A nanobody against a UspA domain-containing protein from Halobacteria

Our target is a UspA domain-containing protein from Halobacteria, with this sequence: MKILAPVDSSERSREALRFAAEMVRAFGGELHAVHITDVRGSHTEELLDKARAVLDEEGIEEDPEVVMNLTLHRPRASDRVGRDILRVAAEEECDHIVMGHYGDGRIGRAILGSAAETVVRAAEIPVTIIP

Our starting nanobody, numbered sequentially rather than by an antibody scheme, is: QVQLVESGGGLVQAGGSLRLSCAASGFTISIRNMAWYRQAPGKEREWVAAISADGGITKYADSVKGRFTISRDNAKNTVYLQMNSLKPEDTAVYYCYVDRSRSYWGQGTQVTVSA

The predicted pose of the binder on its target:
Amino acid sequence: MKILAPVDSSERSREALRFAAEMVRAFGGELHAVHITDVRGSHTEELLDKARAVLDEEGIEEDPEVVMNLTLHRPRASDRVGRDILRVAAEEECDHIVMGHYGDGRIGRAILGSAAETVVRAAEIPVTIIP
Amino acid sequence: QVQLVESGGGLVQAGGSLRLSCAASGFTISIRNMAWYRQAPGKEREWVAAISADGGITKYADSVKGRFTISRDNAKNTVYLQMNSLKPEDTAVYYCYVDRSRSYWGQGTQVTVSA
Repeated sequence: MKILAPVDSSERSREALRFAAEMVRAFGGELHAVHITDVRGSHTEELLDKARAVLDEEGIEEDPEVVMNLTLHRPRASDRVGRDILRVAAEEECDHIVMGHYGDGRIGRAILGSAAETVVRAAEIPVTIIP
Repeated sequence: QVQLVESGGGLVQAGGSLRLSCAASGFTISIRNMAWYRQAPGKEREWVAAISADGGITKYADSVKGRFTISRDNAKNTVYLQMNSLKPEDTAVYYCYVDRSRSYWGQGTQVTVSA
């Protein structure tokens, strides 16, 4: 099993990462944590440190990685993030995606963010959404 | 093997210019976003500039806007950083970075700007 776990600055994404780590421990395999962003800046490093802390607690030695998308300033950025997630999953030969429900931060119902919606609609591998 | 090799660093006086080069091997840069980062002594690595695969989008950190220019020559599989009006605070090791699903960094080239 090779899981792709997209992460952002939200606590929701760290909860999804922890769930993915638990899956890897239970079934065996690899976990690849990735953040899709404009450029890798200082706040990105803080985000990666928090993700690293979760992975360390779960006994996962793989480092989180960054994928840049310089078009995120344009409309429909969340859709492009979703497409990047699918591309990374294919490039890394992942067989599962585990991600949080993030984007616009809605509460009270399971509204997928544009990135999660894009992934769920277009993925050809299993996707787990952590509400 | 993916490899990035920076060159062109050195010692320069404030107000001077340097041109850094990043030669890529093991992949073609024509389909990849590329970036420059730098790390000053005792500080975390920070982003400097980025350029899109087709060269149509360039972005710069506020501290270097108007002074630095990122460019690419896909035929030579090389990315450049033209640094003008250099200041002592630009002193750092400069790293080339490629936009892939895994992070790839060069070994770095030292730039030292004397007052």

All the structures and binding effects we will see are computer predictions, not laboratory measurements.

We begin with I57Y in the binder's CDR2, and the modelled interface deteriorates sharply. Ile57 rests against the target's Leu70, but with tyrosine there, no reliable binding arrangement emerges. The rigid aromatic ring may be too bulky for this spot.

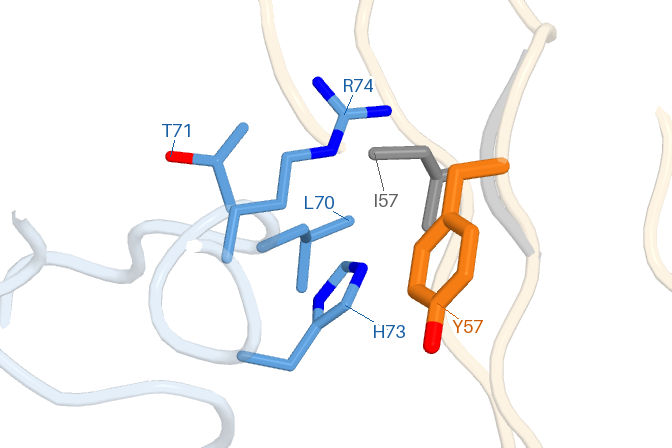
I57Y on the earlier pose near target Leu70, Thr71, His73 and Arg74, with the old side chain gray, the new one orange and target residues blue. These views use one predicted model apiece and draw its polar contacts as dashes; the description keeps to bonds found in a majority of the models.

With S101N, in CDR3, predicted affinity is higher. Ser101 hydrogen-bonds to the target's His32, Glu91 and Glu92 and packs against Val88, whereas Asn101 only grazes Glu65 and Glu92. Elsewhere, the binder's Ala35 leaves target Met68, and its Arg32 loses both a salt bridge to Glu91 and an unfavorable proximity to Arg87. Easing that repulsion may help, but the contacts do not clearly explain the gain. This candidate becomes the parent sequence, on which we build.

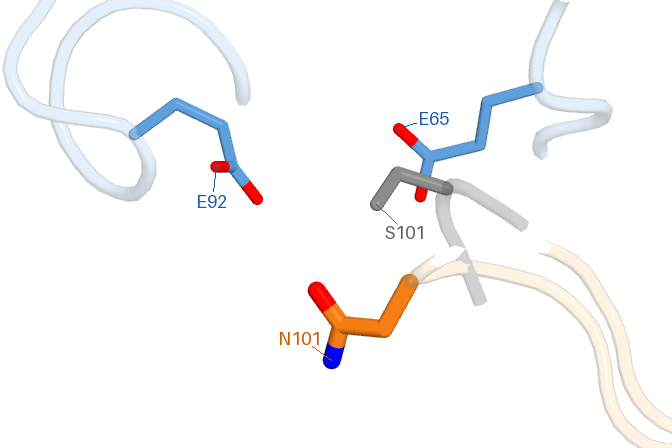
S101N near target Glu65 and Glu92, with the old binder laid onto the new pose.

Next comes S52R, in CDR2, and predicted affinity is much lower. Ser52 just brushes the target's Leu70, and the arginine candidate has no dependable pose. A long, charged side chain probably fits poorly beside that leucine.

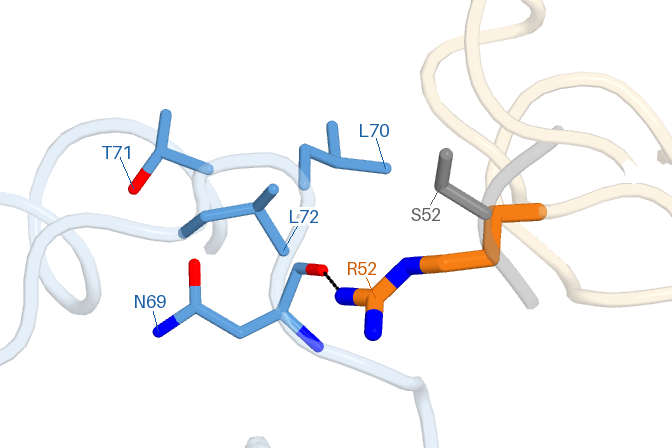
S52R near target Asn69, Leu70, Thr71 and Leu72.

One position earlier we have I51E, for which the modelled interface deteriorates badly. Ile51 hardly meets the target's Leu70, so lost contact cannot readily explain why the complex becomes uncertain. This position usually faces a nanobody's core, where a charge could disturb the fold.

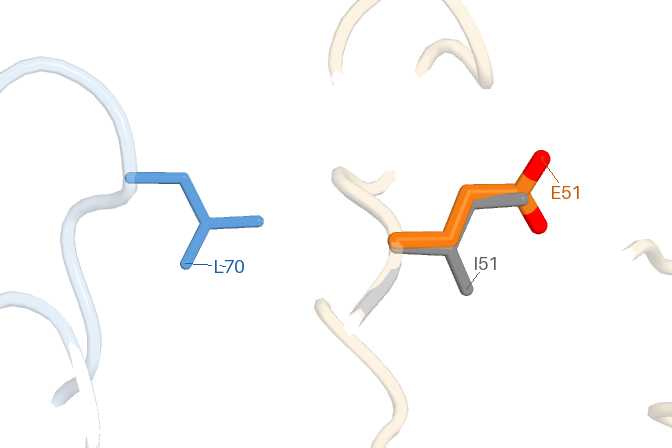
I51E on the earlier pose, near target Leu70.

Back in CDR3, D99M gives a far lower predicted affinity. Asp99 packs against the target's Met68 and hydrogen-bonds to its backbone. Methionine is a poor substitute as a hydrogen-bond acceptor, which may be why no convincing complex appears.

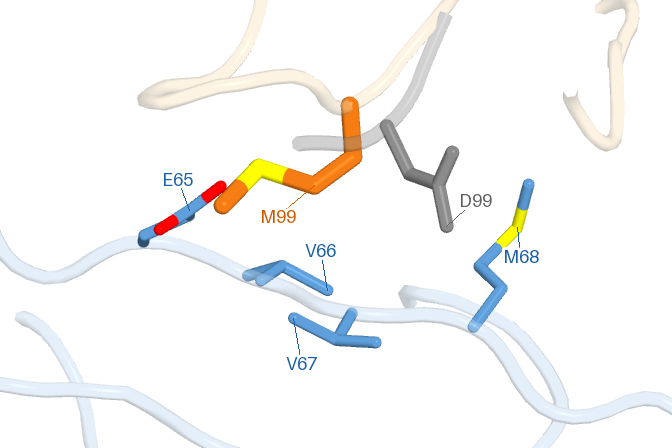
D99M on the earlier pose, beside target residues Glu65 to Met68.

The CDR1 mutation N33I makes the modelled interface deteriorate severely. In the parent sequence, Asn33 also lies against the target's Met68 and bonds to its backbone. Isoleucine's side chain cannot hydrogen-bond, and the pose becomes unreliable, suggesting that this stretch of backbone needs polar partners.

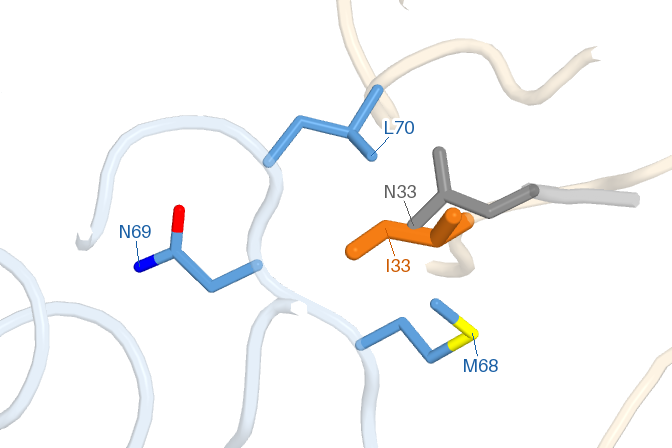
N33I near target Met68, Asn69 and Leu70.

For Y97N, at the base of CDR3, predicted affinity is again much lower. Tyr97 packs against the target's Arg40 and Met68. Asparagine is probably too small to replace that broad ring, and the model cannot place the binder with confidence.

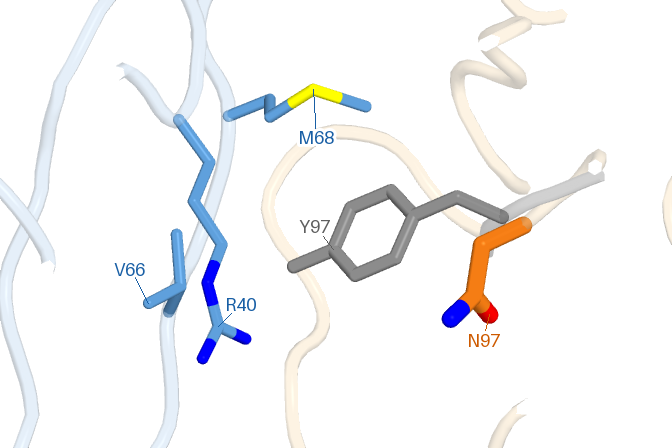
Y97N on the earlier pose, near target Arg40, Val66 and Met68.

Now take R100Y, in CDR3, which leaves predicted affinity essentially unchanged. Arg100 forms salt bridges with the target's Glu65, Glu91 and Glu92 and packs against Val67, though it sits near the like-charged Arg87. Tyr100 makes no lasting contact. Meanwhile, binder Ala35 regains target Met68 and binder Ile57 reaches target Arg74, perhaps compensating, although binder Arg32 again approaches Arg87. We keep the arginine.

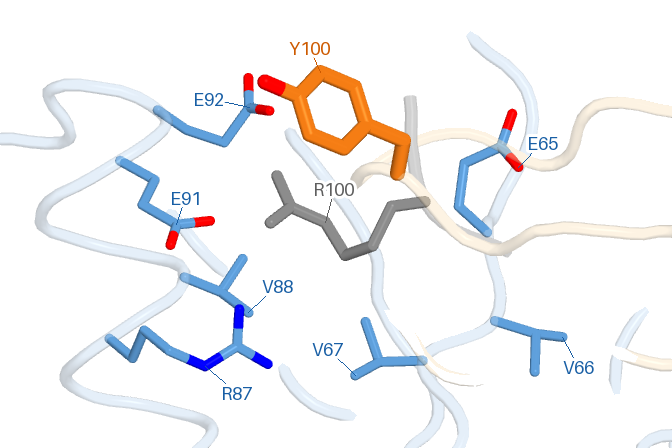
R100Y near target Glu65, Val67, Arg87, Glu91 and Glu92.

Returning to position 97 with Y97S, we see the modelled interface deteriorate. Serine keeps none of the tyrosine's packing on the target's Arg40 and Met68. The binder's Tyr37 and Trp105 also lose contacts with Arg40, while its Arg100 gains packing on Glu92. The ring seems to help organize the framework contacts around Arg40.

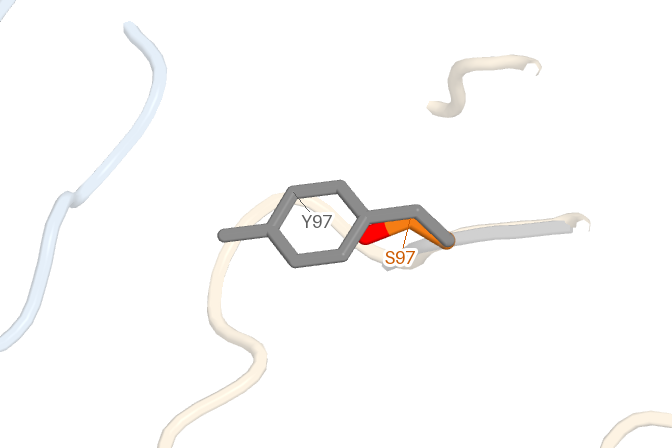
Y97S with the old binder laid onto the new pose, and no target residue near enough to draw.

Predicted affinity is far lower with D99V, which yields no trustworthy pose. Valine is much closer to aspartate in size than methionine is, but its side chain cannot bond to the backbone of target Met68. That points toward chemistry rather than bulk alone.

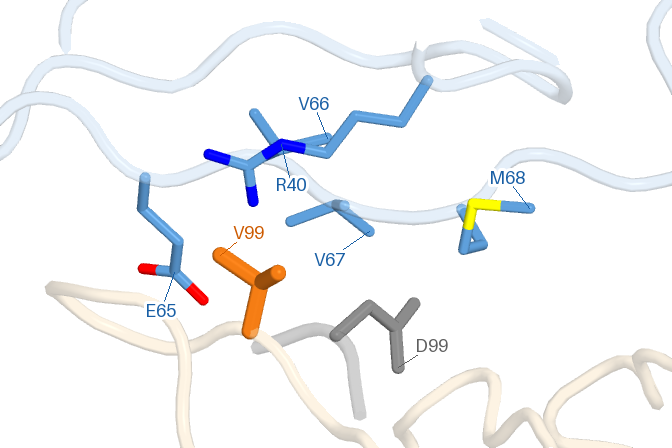
D99V near target Arg40 and Glu65 to Met68.

Farther along CDR3 we try S103N, and the modelled interface improves. Ser103 only skims the target's Arg40 and Val66. Asn103 packs against Glu65 and Val66 and hydrogen-bonds to the Val66 backbone, so its longer reach plausibly lets it engage this strand. The mutation joins S101N in the parent sequence.

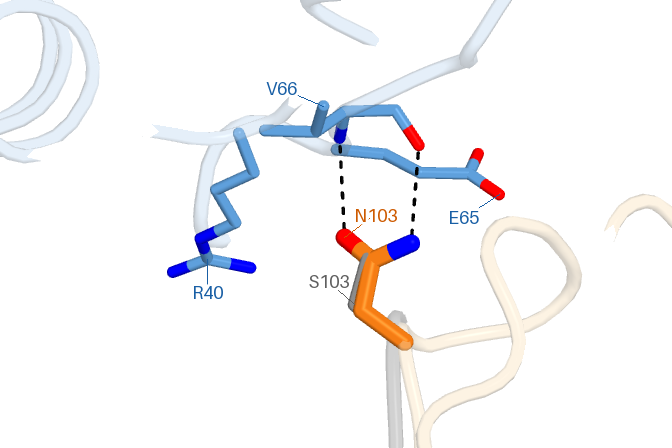
S103N near target Arg40, Glu65 and Val66.

The conservative mutation S52T gives a lower predicted affinity. Threonine packs against the target's Leu70, which serine only brushed, and binder Tyr97 gains a hydrogen bond to target Arg40. Those contacts do not account for the loss, though the arginine and threonine results together suggest little room at position 52.

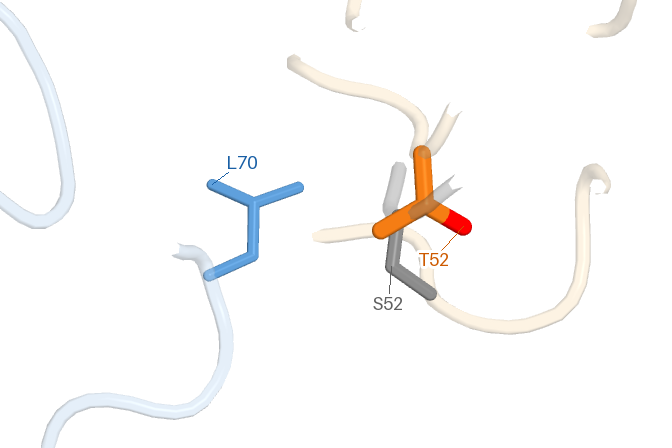
S52T beside target Leu70.

With D99Y, the modelled interface deteriorates greatly and the binder has no credible placement. Tyrosine can hydrogen-bond, but its hydroxyl sits at the end of a large ring, presumably too far out to replace aspartate's bond to the backbone of target Met68.

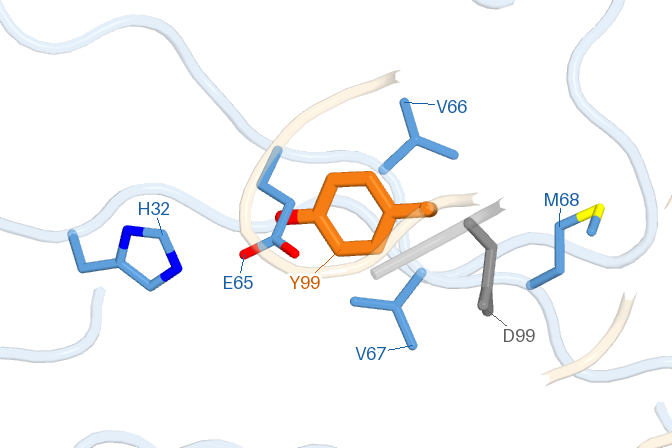
D99Y on the earlier pose, near target His32 and Glu65 to Met68.

Our next candidate carries R100N, and its predicted affinity is lower. The arginine's salt bridges to the target's glutamates give way to glancing contact with Glu65 and Val66, although binder Asn101 gains a hydrogen bond to Glu92. Since tyrosine was tolerated, the charge is not indispensable; asparagine may simply bring too little compensation.

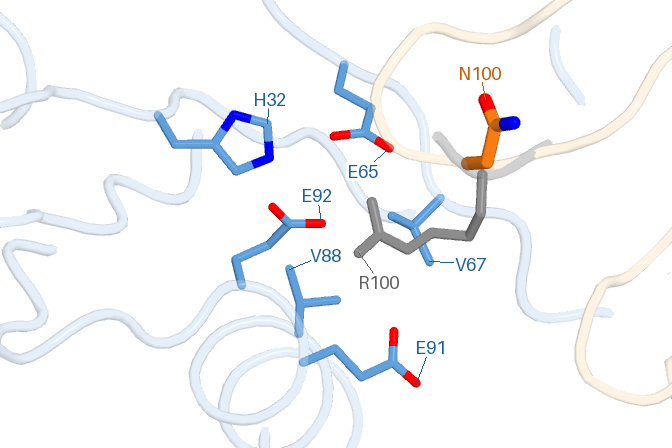
R100N near target Glu65, Val67, Val88, Glu91 and Glu92.

Then there is D99F, with a much lower predicted affinity and no reliable pose. Phenylalanine offers bulk but no polar group for the backbone of target Met68. As with methionine, valine and tyrosine, what seems to be missing is a short hydrogen-bond acceptor.

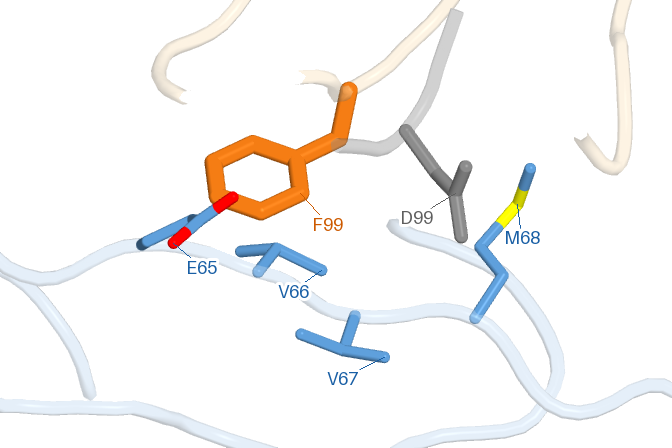
D99F on the earlier pose, beside target residues Glu65 to Met68.

Under N103D, the modelled interface deteriorates drastically. Aspartate has nearly the shape of Asn103, but it cannot donate a side-chain hydrogen bond to the backbone of target Val66, and it brings negative charge next to Glu65. Either could explain why the pose is no longer dependable.

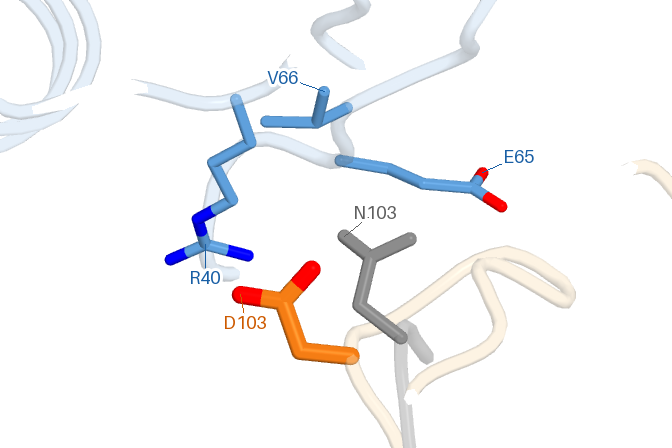
N103D on the earlier pose, near target Arg40, Glu65 and Val66.

We revisit CDR2 with I57Q, and predicted affinity is much higher. Glutamine packs against the target's Leu70 just as isoleucine did, and being slender and flexible, it may fit where tyrosine could not. The contact changes lie elsewhere. Binder Arg100 and Asn101 now make backbone-to-backbone hydrogen bonds with target Val66, binder Asn103 lets go of that residue, and binder Tyr97 bonds to target Arg40. This closer pairing could underlie the gain, but how Gln57 brings it about is unclear. We carry the mutation into the parent sequence.

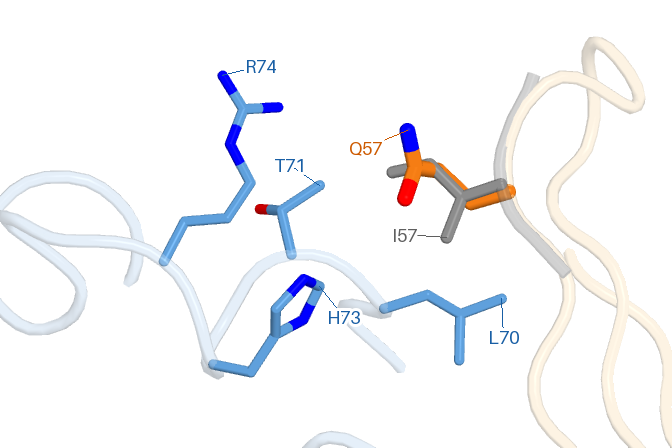
I57Q near target Leu70, Thr71, His73 and Arg74.

The reversion N103S makes the modelled interface deteriorate steeply. Asn103 now only grazes the target's Arg40 and Asp63, and serine likewise grazes Arg40 and Val66. Yet the rest of the loop loosens: binder Arg100 leaves target Val88, Asn101 loses its backbone bond to Val66, and Arg102 loses its bond to His32. Asparagine may therefore help hold CDR3 in shape even when it scarcely meets the target.

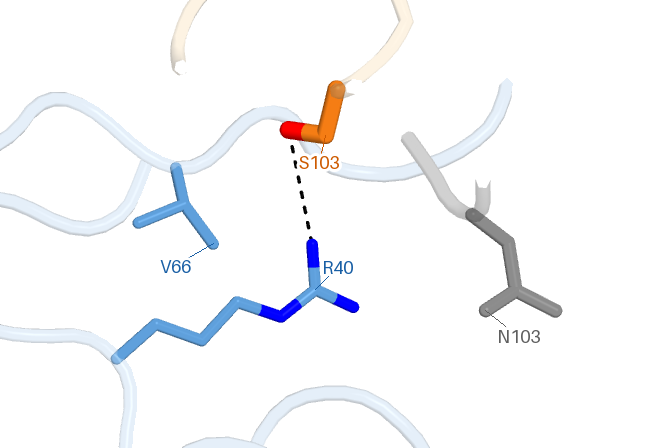
N103S near target Arg40 and Val66, with the old binder laid onto the new pose.

That leaves our best design, which combines S101N, S103N and I57Q and has a confidently modelled interface and a far higher predicted affinity than the start: QVQLVESGGGLVQAGGSLRLSCAASGFTISIRNMAWYRQAPGKEREWVAAISADGGQTKYADSVKGRFTISRDNAKNTVYLQMNSLKPEDTAVYYCYVDRNRNYWGQGTQVTVSA

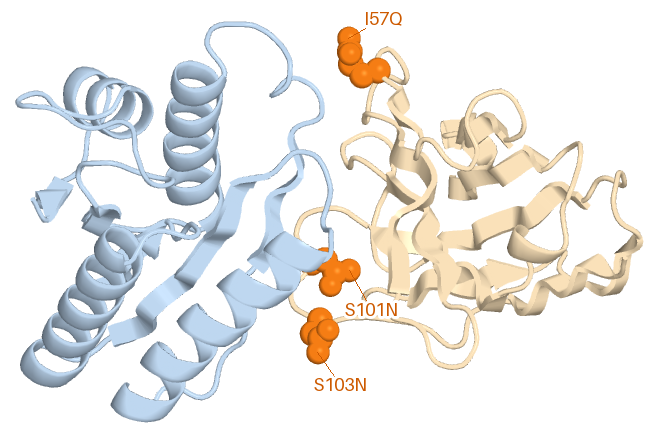
The whole final complex, with the target pale blue, the binder pale orange and the side chains that differ from the start as orange spheres.

So what does this target want? The predictions favor a binder that satisfies the exposed backbone of the strand from Glu65 to Met68. The binder's Asn33 and Asp99 supply short polar side chains to Met68, while the backbone at positions 100 and 101 pairs with Val66. Asparagine is preferred to serine at both 101 and 103, and the large Tyr97 spans target Arg40 and Met68.

Around that center, the binder's Arg100 and Arg102 meet the target's glutamates, although tyrosine can stand in at 100. Binder Tyr37, Trp47 and Lys59 engage target Arg40, Val39 and Asp38, respectively, but like Arg102 they were never varied. Beside target Leu70, the predictions favor a flexible glutamine at 57 and a small serine at 52. They argue against hydrophobic or aromatic replacements at 99, isoleucine at 33, small residues at 97, extra bulk at 52, tyrosine at 57, and negative charge at 51 or 103.